Minibinder variants against a Methylobacteriaceae ATP-dependent RNA helicase

The starting design was an 85-residue minibinder that set three strands and a helix against an ATP-dependent RNA helicase from Methylobacteriaceae, possibly a single domain of it.

Target sequence: MPSFMNTLGAVSRRGQWRFRHVFRSADERGRLDITDAGLIDFSTCSEVAIEVTPRAPHRGCWSGREPVPVLAASLASGTLVVSNPGLVEAVFPAGSLFDVPPGLYDVRVLVTIGPETEEVFCEPVEFA

Starting design: MRYTVEVRVRRLAPRLFRVRARAVDERGREFELIFLYQSDKPDELNERDARNRTRRFLEEISGRRVPREAMDGVDLNGRFTKVID

A model of the two together, with the target as the first chain:
Amino acid sequence: MPSFMNTLGAVSRRGQWRFRHVFRSADERGRLDITDAGLIDFSTCSEVAIEVTPRAPHRGCWSGREPVPVLAASLASGTLVVSNPGLVEAVFPAGSLFDVPPGLYDVRVLVTIGPETEEVFCEPVEFA
Amino acid sequence: MRYTVEVRVRRLAPRLFRVRARAVDERGREFELIFLYQSDKPDELNERDARNRTRRFLEEISGRRVPREAMDGVDLNGRFTKVID
């Protein structure tokens, strides 16, 4: 299945939502490298964060002009855990989505290395 | 179908590269792929691998085969147009 067509599915707004993703390098054939060496090492990152934003026709990580996230998690706030290599997890407790309207959203993962913050993941999710 | 494709490769760390490919079809539908390479390999091999993953991205969004030679000469830090039938 193409990754751009792989949504994170539908998530109930009433319950807990666990984000879990194993980051892997691509290989020479354009597939995911399933070996241990293919797992992405985030140890050089000072921050890893998740931001969930309403899905807009244009997308960007433009500083100071991004939509305000409806949900967020980070290493700094202690709400996101990185299990190196490769595993990023965040748990949004039941009730986290009470004020979030149903609809389509982008789940973004951002990493900070030195002074730069870069988006490394962006996938749609439906909150129902 | 005609696609306008933009690809950017960025080194985030000594062994970590982020590739972002964006494509817009002639009907205005947008597609995006973000993928990572973690590699000690020379830049030429990383570029070859990124080129092949971008080619497969175009196959995935078009539903058609894209031969390897269709990506010859494509700048992986630029914008290009491909007609995929």
């Amino acid at each position: 299945m193409p990754s751009f067509m792989n949504t994170l599915g539908a998530v109930s707004r009433r319950g807990q939502w666990r984000f879990r993703h194993v980051f892997r390098s691509a290989d020479e054939r354009g597939r995911l490298d399933i070996t241990d060496a293919g797992l992405i090492d985030f140890s050089t990152c000072s921050e890893v964060a998740i931001e969930v934003t309403p899905r807009a026709p244009h997308r960007g990580c433009w500083s100071g002009r991004e939509p305000v996230p409806v949900l967020a998690a980070s290493l700094a706030s202690g709400t996101l855990v990185v299990s190196n290599p490769g595993l990023v997890e965040a748990v949004f407790p039941a009730g986290s989505l009470f004020d979030v309207p149903p609809g389509l959203y982008d789940v973004r993962v951002l990493v900070t290395i030195g002074p730069e913050t870069e988006e490394v993941f962006c996938e749609p999710v439906e909150f129902a | 179908m005609r696609y306008t494709v933009e690809v950017r490769v960025r080194r985030l760390a000594p062994r970590l590269f982020r590739v972002r490919a964006r494509a817009v079809d002639e009907r205005g539908r947008e597609f995006e792929l973000i993928f990572l390479y973690q590699s000690d390999k020379p830049d030429e091999l990383n570029e070859r691998d990124a080129r092949n993953r971008t080619r497969r991205f175009l196959e995935e969004i078009s539903g058609r085969r894209v031969p390897r030679e269709a990506m010859d000469g494509v700048d992986l830090n630029g914008r290009f147009t491909k007609v995929i039938d």

The binder's third strand laid Ile34 and Leu36 across a hydrophobic patch formed by target Ile40, Val120 and Phe121. Arginines on the first two strands paired with target Glu116, Glu118 and Glu119, while the helix rested against the target loop from Asp27 to Gly30. All structures and binding effects described here were computed, not measured.

1. F31Y added a hydroxyl to third-strand Phe31, which lay against target Phe4. The change was predicted to make little difference to binding, and it was not kept. Tyr31 held no steady contact with the target, suggesting that the original ring contact contributed little.

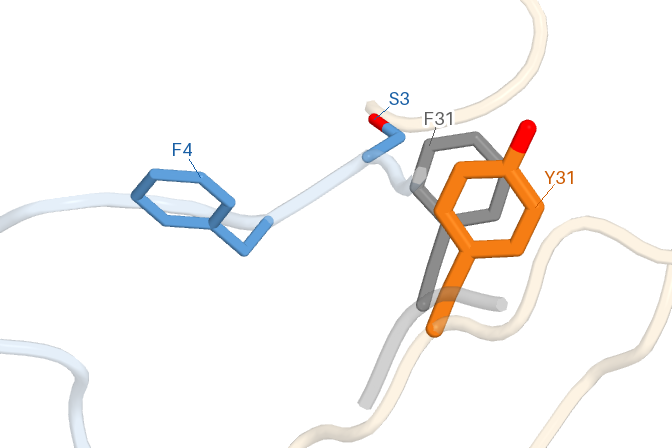
F31Y beside target Ser3 and Phe4, with the old side chain gray, the new one orange and target residues blue. Dashes in these pictures mark polar contacts in a single prediction; a bond that most other predictions lack is treated as absent in the text.

2. R10T and L36H came together. First-strand Arg10 formed salt bridges with target Glu116 and Glu118, while Leu36 covered target Ile40 and Val120 and shared a backbone hydrogen bond with target Ala26. Given both changes, binding was expected to be greatly diminished. No reliable bound arrangement emerged. Lost charge pairing or a polar ring on the hydrophobic patch could each have been responsible.

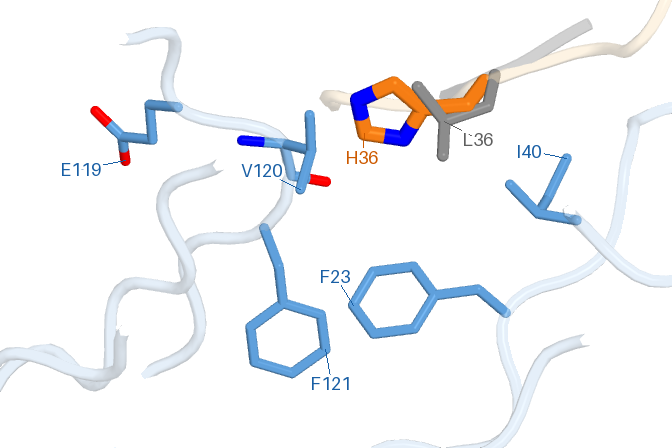
L36H overlaid on the starting pose, near target Phe23, Ile40 and Val120.

3. L36A shortened the same leucine, and E60F replaced helix residue Glu60, which grazed target Ser3 and Phe4. Compared with the running best, the pair was predicted to reduce affinity sharply. The binder could not be placed with confidence. Alanine may have left the hydrophobic patch uncovered, although its effect was not separated from that of E60F.

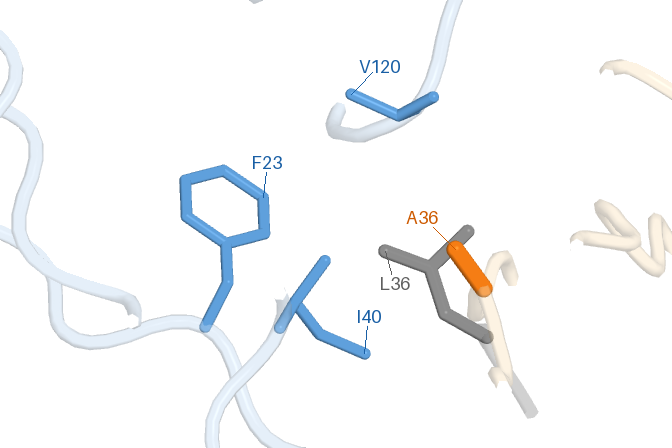
L36A on the starting pose, with target Phe23, Ile40 and Val120.

4. L36F enlarged the leucine, while D49N and I61A altered the helix, where Asp49 touched target Asp27 and Glu28 and Ile61 touched target Phe4. Computationally, this binder bound far less favorably than the running best. Its position was uncertain, leaving crowding by the new ring and lost helix packing as possible causes.

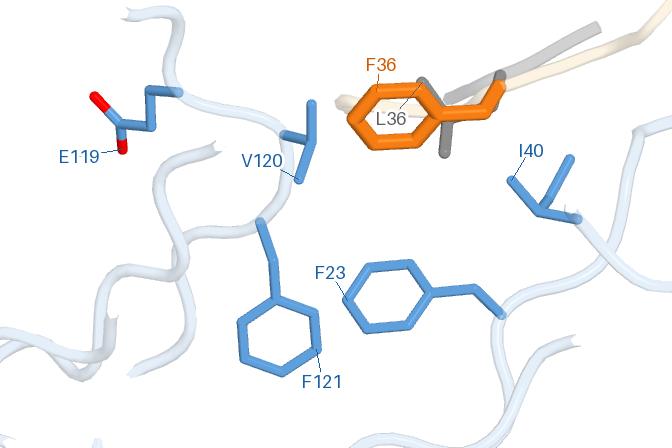
L36F superimposed on the starting pose, among target Phe23, Ile40, Val120 and Phe121.

5. L36D, Y37F and I61Y replaced the leucine on the hydrophobic patch, the neighboring tyrosine against target Ala26 and the isoleucine against target Phe4. Together they made predicted binding much worse, with no dependable placement. Burying a carboxylate among nonpolar groups is usually costly, so Asp36 was a plausible but unproven cause.

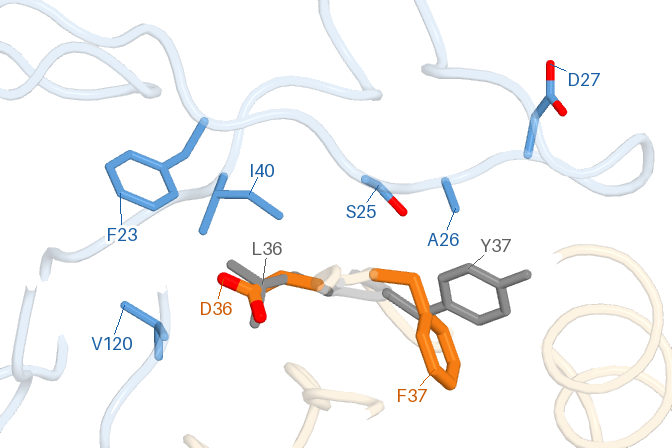
L36D and Y37F on the starting pose, near target Ala26, Ile40 and Val120.

6. A13Y put a large ring on the first strand, where Ala13 only brushed target Thr44 and Ile113. With this change, expected binding was severely diminished. Tyr13 touched both residues and hydrogen-bonded to target Thr44, so the contacts did not explain the loss.

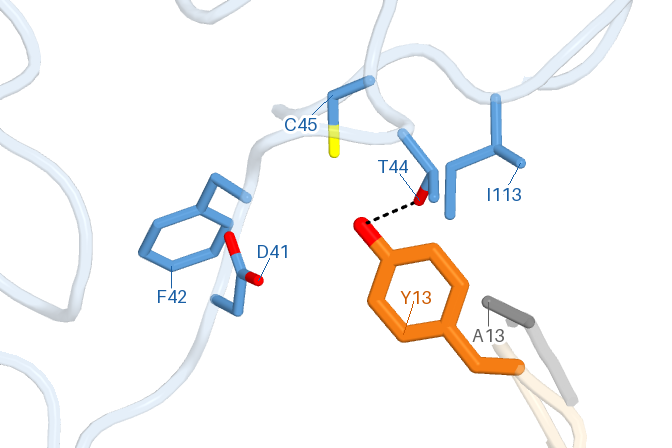
A13Y beside target Thr44 and Ile113.

7. Y37F removed the hydroxyl from the ring against target Ala26, and N52D replaced a helix asparagine that hydrogen-bonded to the backbone of target Glu28. The pair was predicted to roughly preserve affinity and was not kept. Phe37 retained its contact, whereas Asp52 only skimmed the target loop. Neither the hydroxyl nor the hydrogen bond seemed essential, though opposing effects could have cancelled.

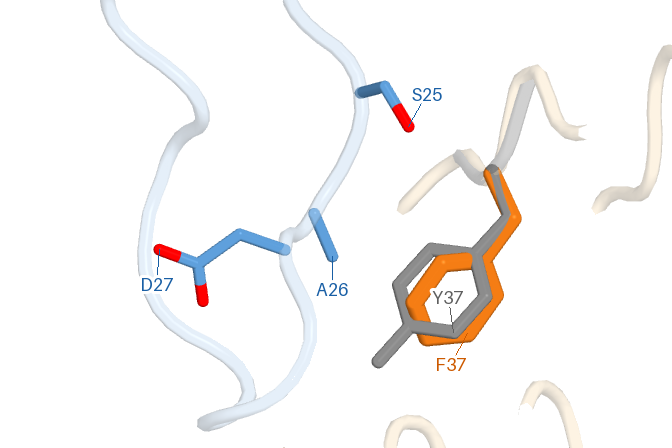
Y37F next to target Ser25, Ala26 and Asp27.

8. I34T and Q38R both altered the third strand. Ile34 lay across target Glu119, Val120 and Phe121, and Gln38 hydrogen-bonded to the backbone of target Ala37, Leu39 and Asp41. In the computation, the variant bound very unfavorably relative to the running best. It had no trustworthy pose. Threonine offers less nonpolar surface, and arginine probably could not reproduce the glutamine amide's mix of donor and acceptor.

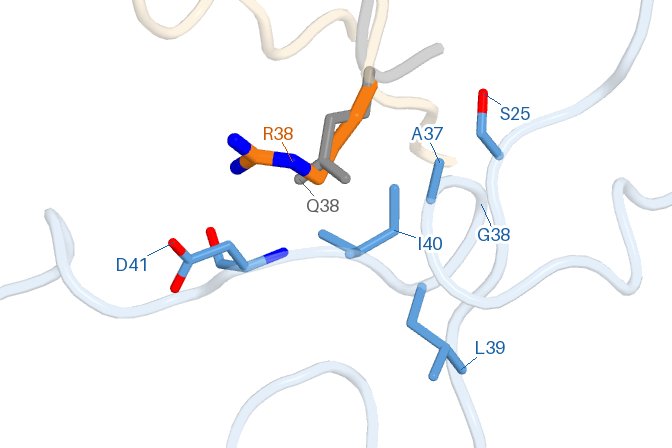
Q38R overlaid on the starting pose, with target Ser25, Ala37, Leu39 and Asp41.

9. L12V shortened first-strand Leu12, which rested on target Glu118. The change made modelled binding worse. Val12 still reached that glutamate, and binder Phe31 gained a contact with target Met5, so the contacts offered no clear reason.

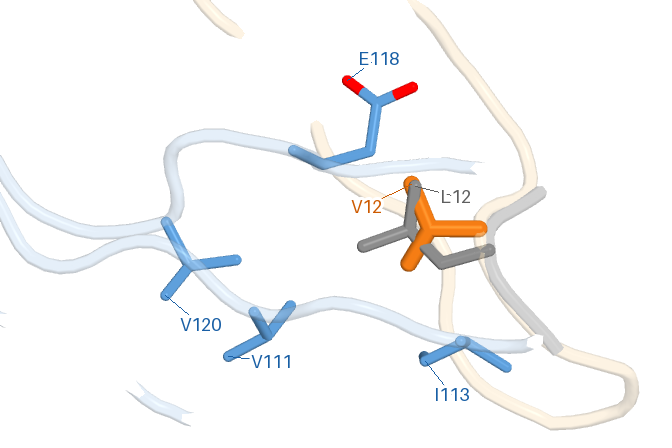
L12V among target Val111, Ile113, Glu118 and Val120.

10. Y37F, at the contact with target Ala26, was combined with D49H, at the aspartate against target Asp27 and Glu28. Given this pair, binding was expected to improve greatly, and the variant became the running best. Both new residues kept the old contacts, binder Lys41 gained a salt bridge to target Glu28, and binder Gln38 settled against target Ser25. Removing a negative charge beside two acidic residues probably helped, although neither change was tested alone.

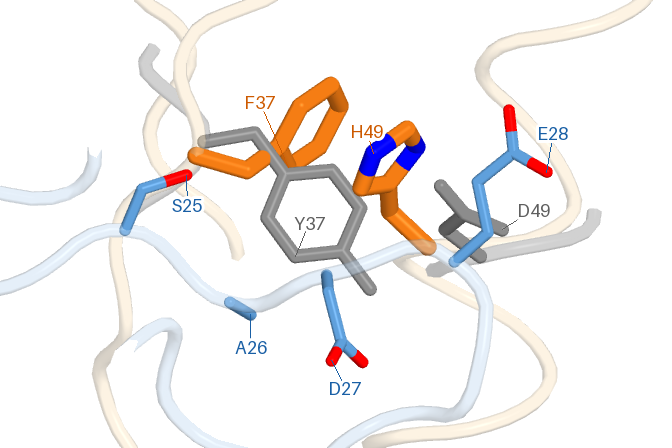
D49H and Y37F along target Ser25, Ala26, Asp27 and Glu28.

11. L45T replaced helix residue Leu45, which had no lasting contact with the target. Against the new running best, it was predicted to reduce affinity. Thr45 made no steady contact either, so any cause was probably indirect.

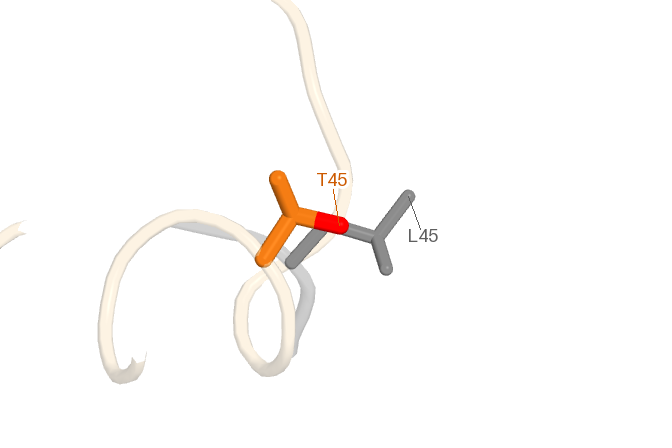
L45T, with no target residue close enough to be drawn.

12. H49N and R53N replaced helix residues His49, against target Asp27 and Glu28, and Arg53, against target Gly30. Computationally, the variant bound less favorably than the running best. Asn49 and Asn53 hydrogen-bonded to the backbone of target Ala26 and Asp27, respectively, while binder Gln38 lost its packing against target Ser25. The new bonds may not have repaid the cost of removing water from these polar groups.

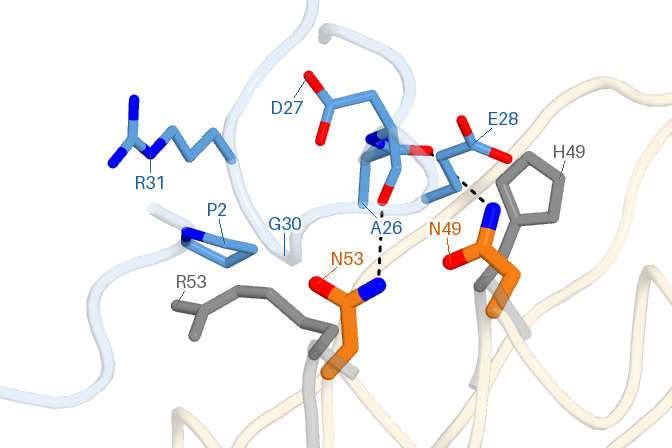
R53N and H49N near target Ala26, Asp27, Glu28 and Gly30.

13. I34T alone replaced the isoleucine spanning target Glu119, Val120 and Phe121. It made predicted binding far worse. Thr34 touched only Val120 of the three, and binder Gln38 again lost its packing against target Ser25. Since both side chains are beta-branched and suit a strand, the loss pointed to isoleucine's larger nonpolar surface.

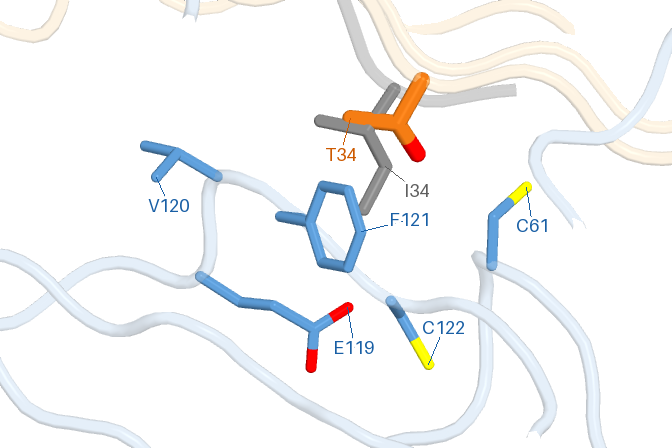
I34T facing target Glu119, Val120 and Phe121.

14. I34T was joined by H49A, beside the acidic target loop, and R56Y. Helix residue Arg56 hydrogen-bonded to the backbone of target Arg29 and lay against target Gly30 and Arg31. With all three changes, expected binding fell steeply. Tyr56 kept those contacts without the charge repulsion, but Thr34 reached only target Val120 and Ala49 only target Glu28. Judging from the previous trial, I34T could have accounted for the loss.

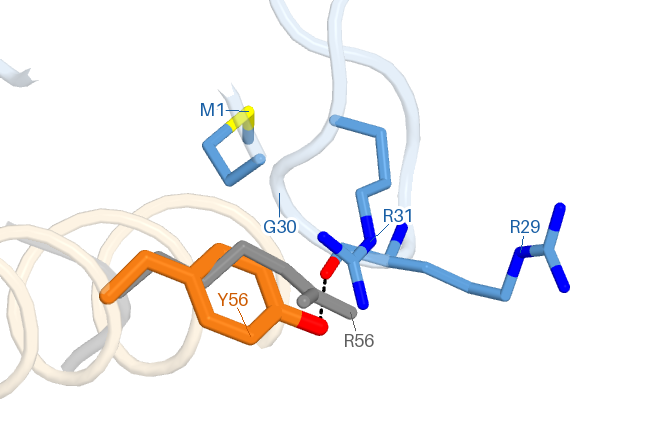
R56Y beside target Met1, Arg29, Gly30 and Arg31.

15. I34F enlarged the isoleucine on the hydrophobic patch, and K41H replaced the loop lysine paired with target Glu28. The combination was predicted to lower affinity greatly. Phe34 extended to target Cys122, but the binder shifted, His41 made no steady contact, and binder Phe37 and Asn52 lost contacts with the target loop. The bulkier ring, the missing salt bridge or both may have unseated it.

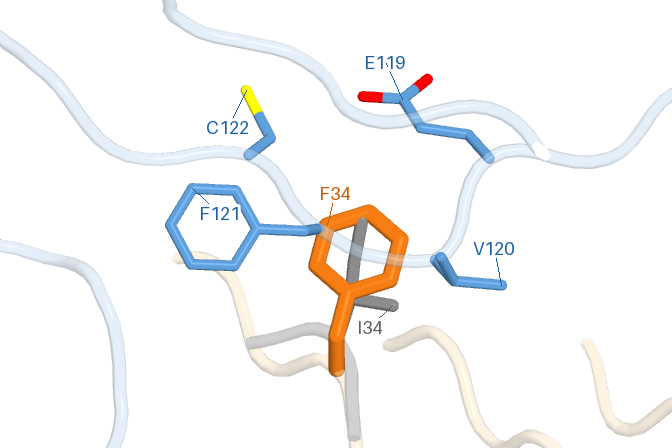
I34F against target Glu119, Val120, Phe121 and Cys122.

16. R10K, L45T and R53V came together. Arg10 bridged target Glu116 and Glu118, Leu45 had no steady partner, and Arg53 touched target Gly30. In the computation, this variant bound more favorably than the running best and replaced it. Lys10 paired only with target Glu118, Thr45 met target Glu28, and Val53 made only glancing contacts. Binder Ala13 and Phe35 gained packing against target Ile113 and Phe4, respectively, while binder Leu36 and Phe37 lost their contacts with target Ala26. No single change could be credited, but the result of L45T alone suggested that its effect was outweighed here or depended on context.

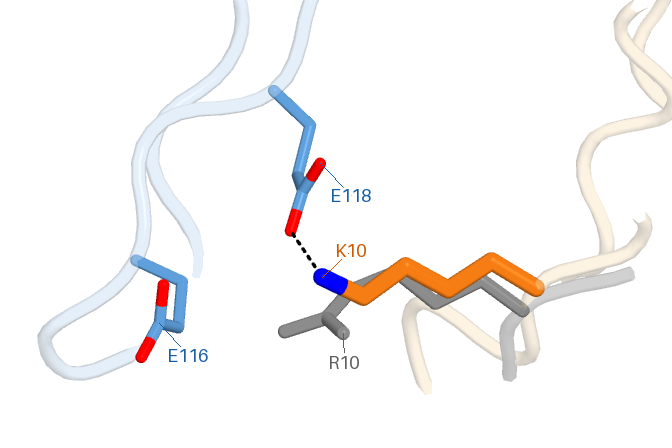
R10K with target Glu116 and Glu118.

17. F57W enlarged helix residue Phe57, which leaned on target Met5. The change left predicted binding about the same and was not carried forward. Trp57 touched target Phe4 instead, apparently trading one hydrophobic contact for another of similar value.

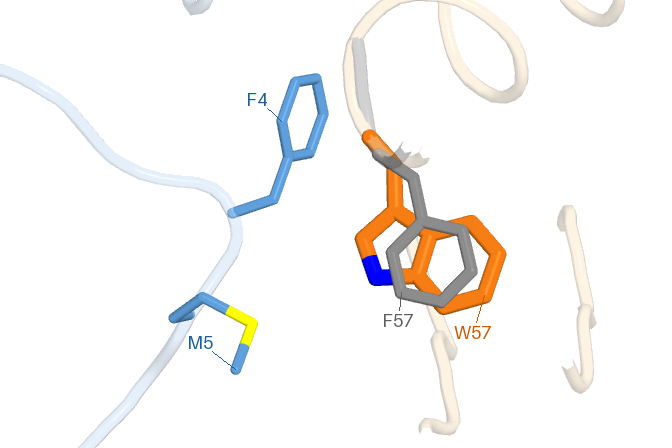
F57W near target Phe4 and Met5.

18. R18E, R20F and R68E replaced three arginines. On the second strand, Arg18 and Arg20 paired with target Glu118 and Glu119, respectively, while loop residue Arg68 sat near target Arg29. Given these changes, binding was expected to be far weaker. No reliable complex was obtained. Removing both salt bridges and facing the acidic strand with a glutamate was a likely cause, though the changes were not separated.

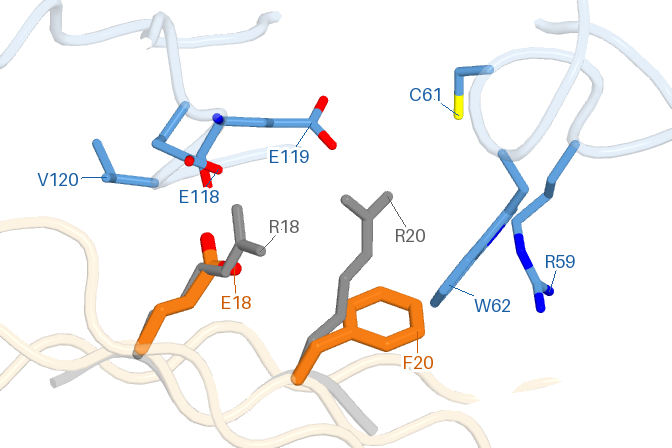
R20F and R18E on the earlier design's pose, near target Trp62, Glu118 and Glu119.

19. H49I replaced the histidine that touched target Asp27 and Glu28 and by now also hydrogen-bonded to the backbone of target Ala26 and Asp27. It was predicted to enhance affinity over the running best and was kept. Ile49 touched only target Glu28, and binder Arg56 gained packing against target Arg31. The contacts did not readily explain the gain, though a nonpolar side chain may have been less costly to bury.

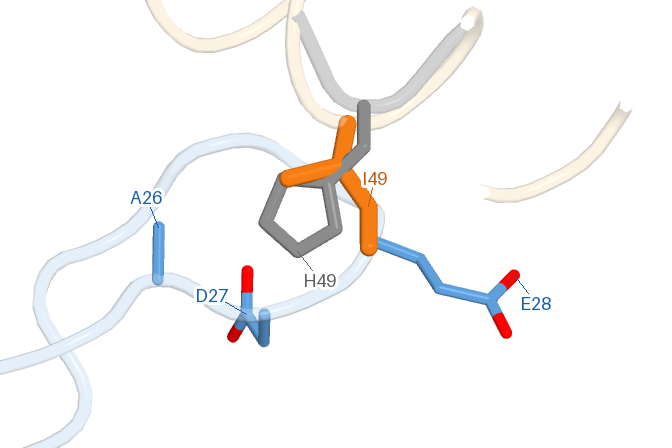
H49I beside target Ala26, Asp27 and Glu28.

The best design overall came from trial 19 and differed from the start by R10K, Y37F, L45T, D49I and R53V. It was predicted to bind far better than the starting design, with a confidently modelled interface.

Final design: MRYTVEVRVKRLAPRLFRVRARAVDERGREFELIFLFQSDKPDETNERIARNVTRRFLEEISGRRVPREAMDGVDLNGRFTKVID

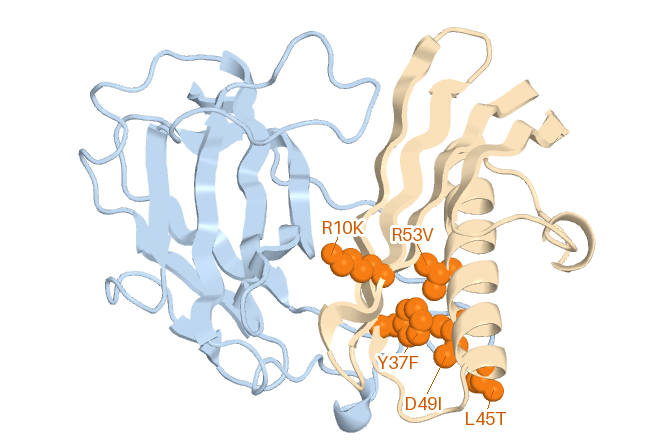
The whole final complex, with the target pale blue, the binder pale orange and side chains that differ from the start as orange spheres.

Overall, the predictions favored a third strand with medium-sized aliphatic side chains, Ile34 and Leu36, over target Phe23, Ile40, Val120 and Phe121, and with the Gln38 amide bonded to the target backbone. The evidence was firmest for Ile34, because the other two were changed only in combinations. Alongside this core, the predictions favored positive residues at binder positions 10, 18 and 20, facing target Glu118 and Glu119.

Near target Asp27 and Glu28, the better designs carried histidine or, preferably, isoleucine at binder position 49 instead of aspartate. Binder positions 31, 37 and 57 appeared to tolerate aromatic swaps. The predictions argued against polar, smaller or bulkier replacements at binder positions 34 and 36, tyrosine at 13, valine at 12, and negative charge facing either acidic stretch of the target.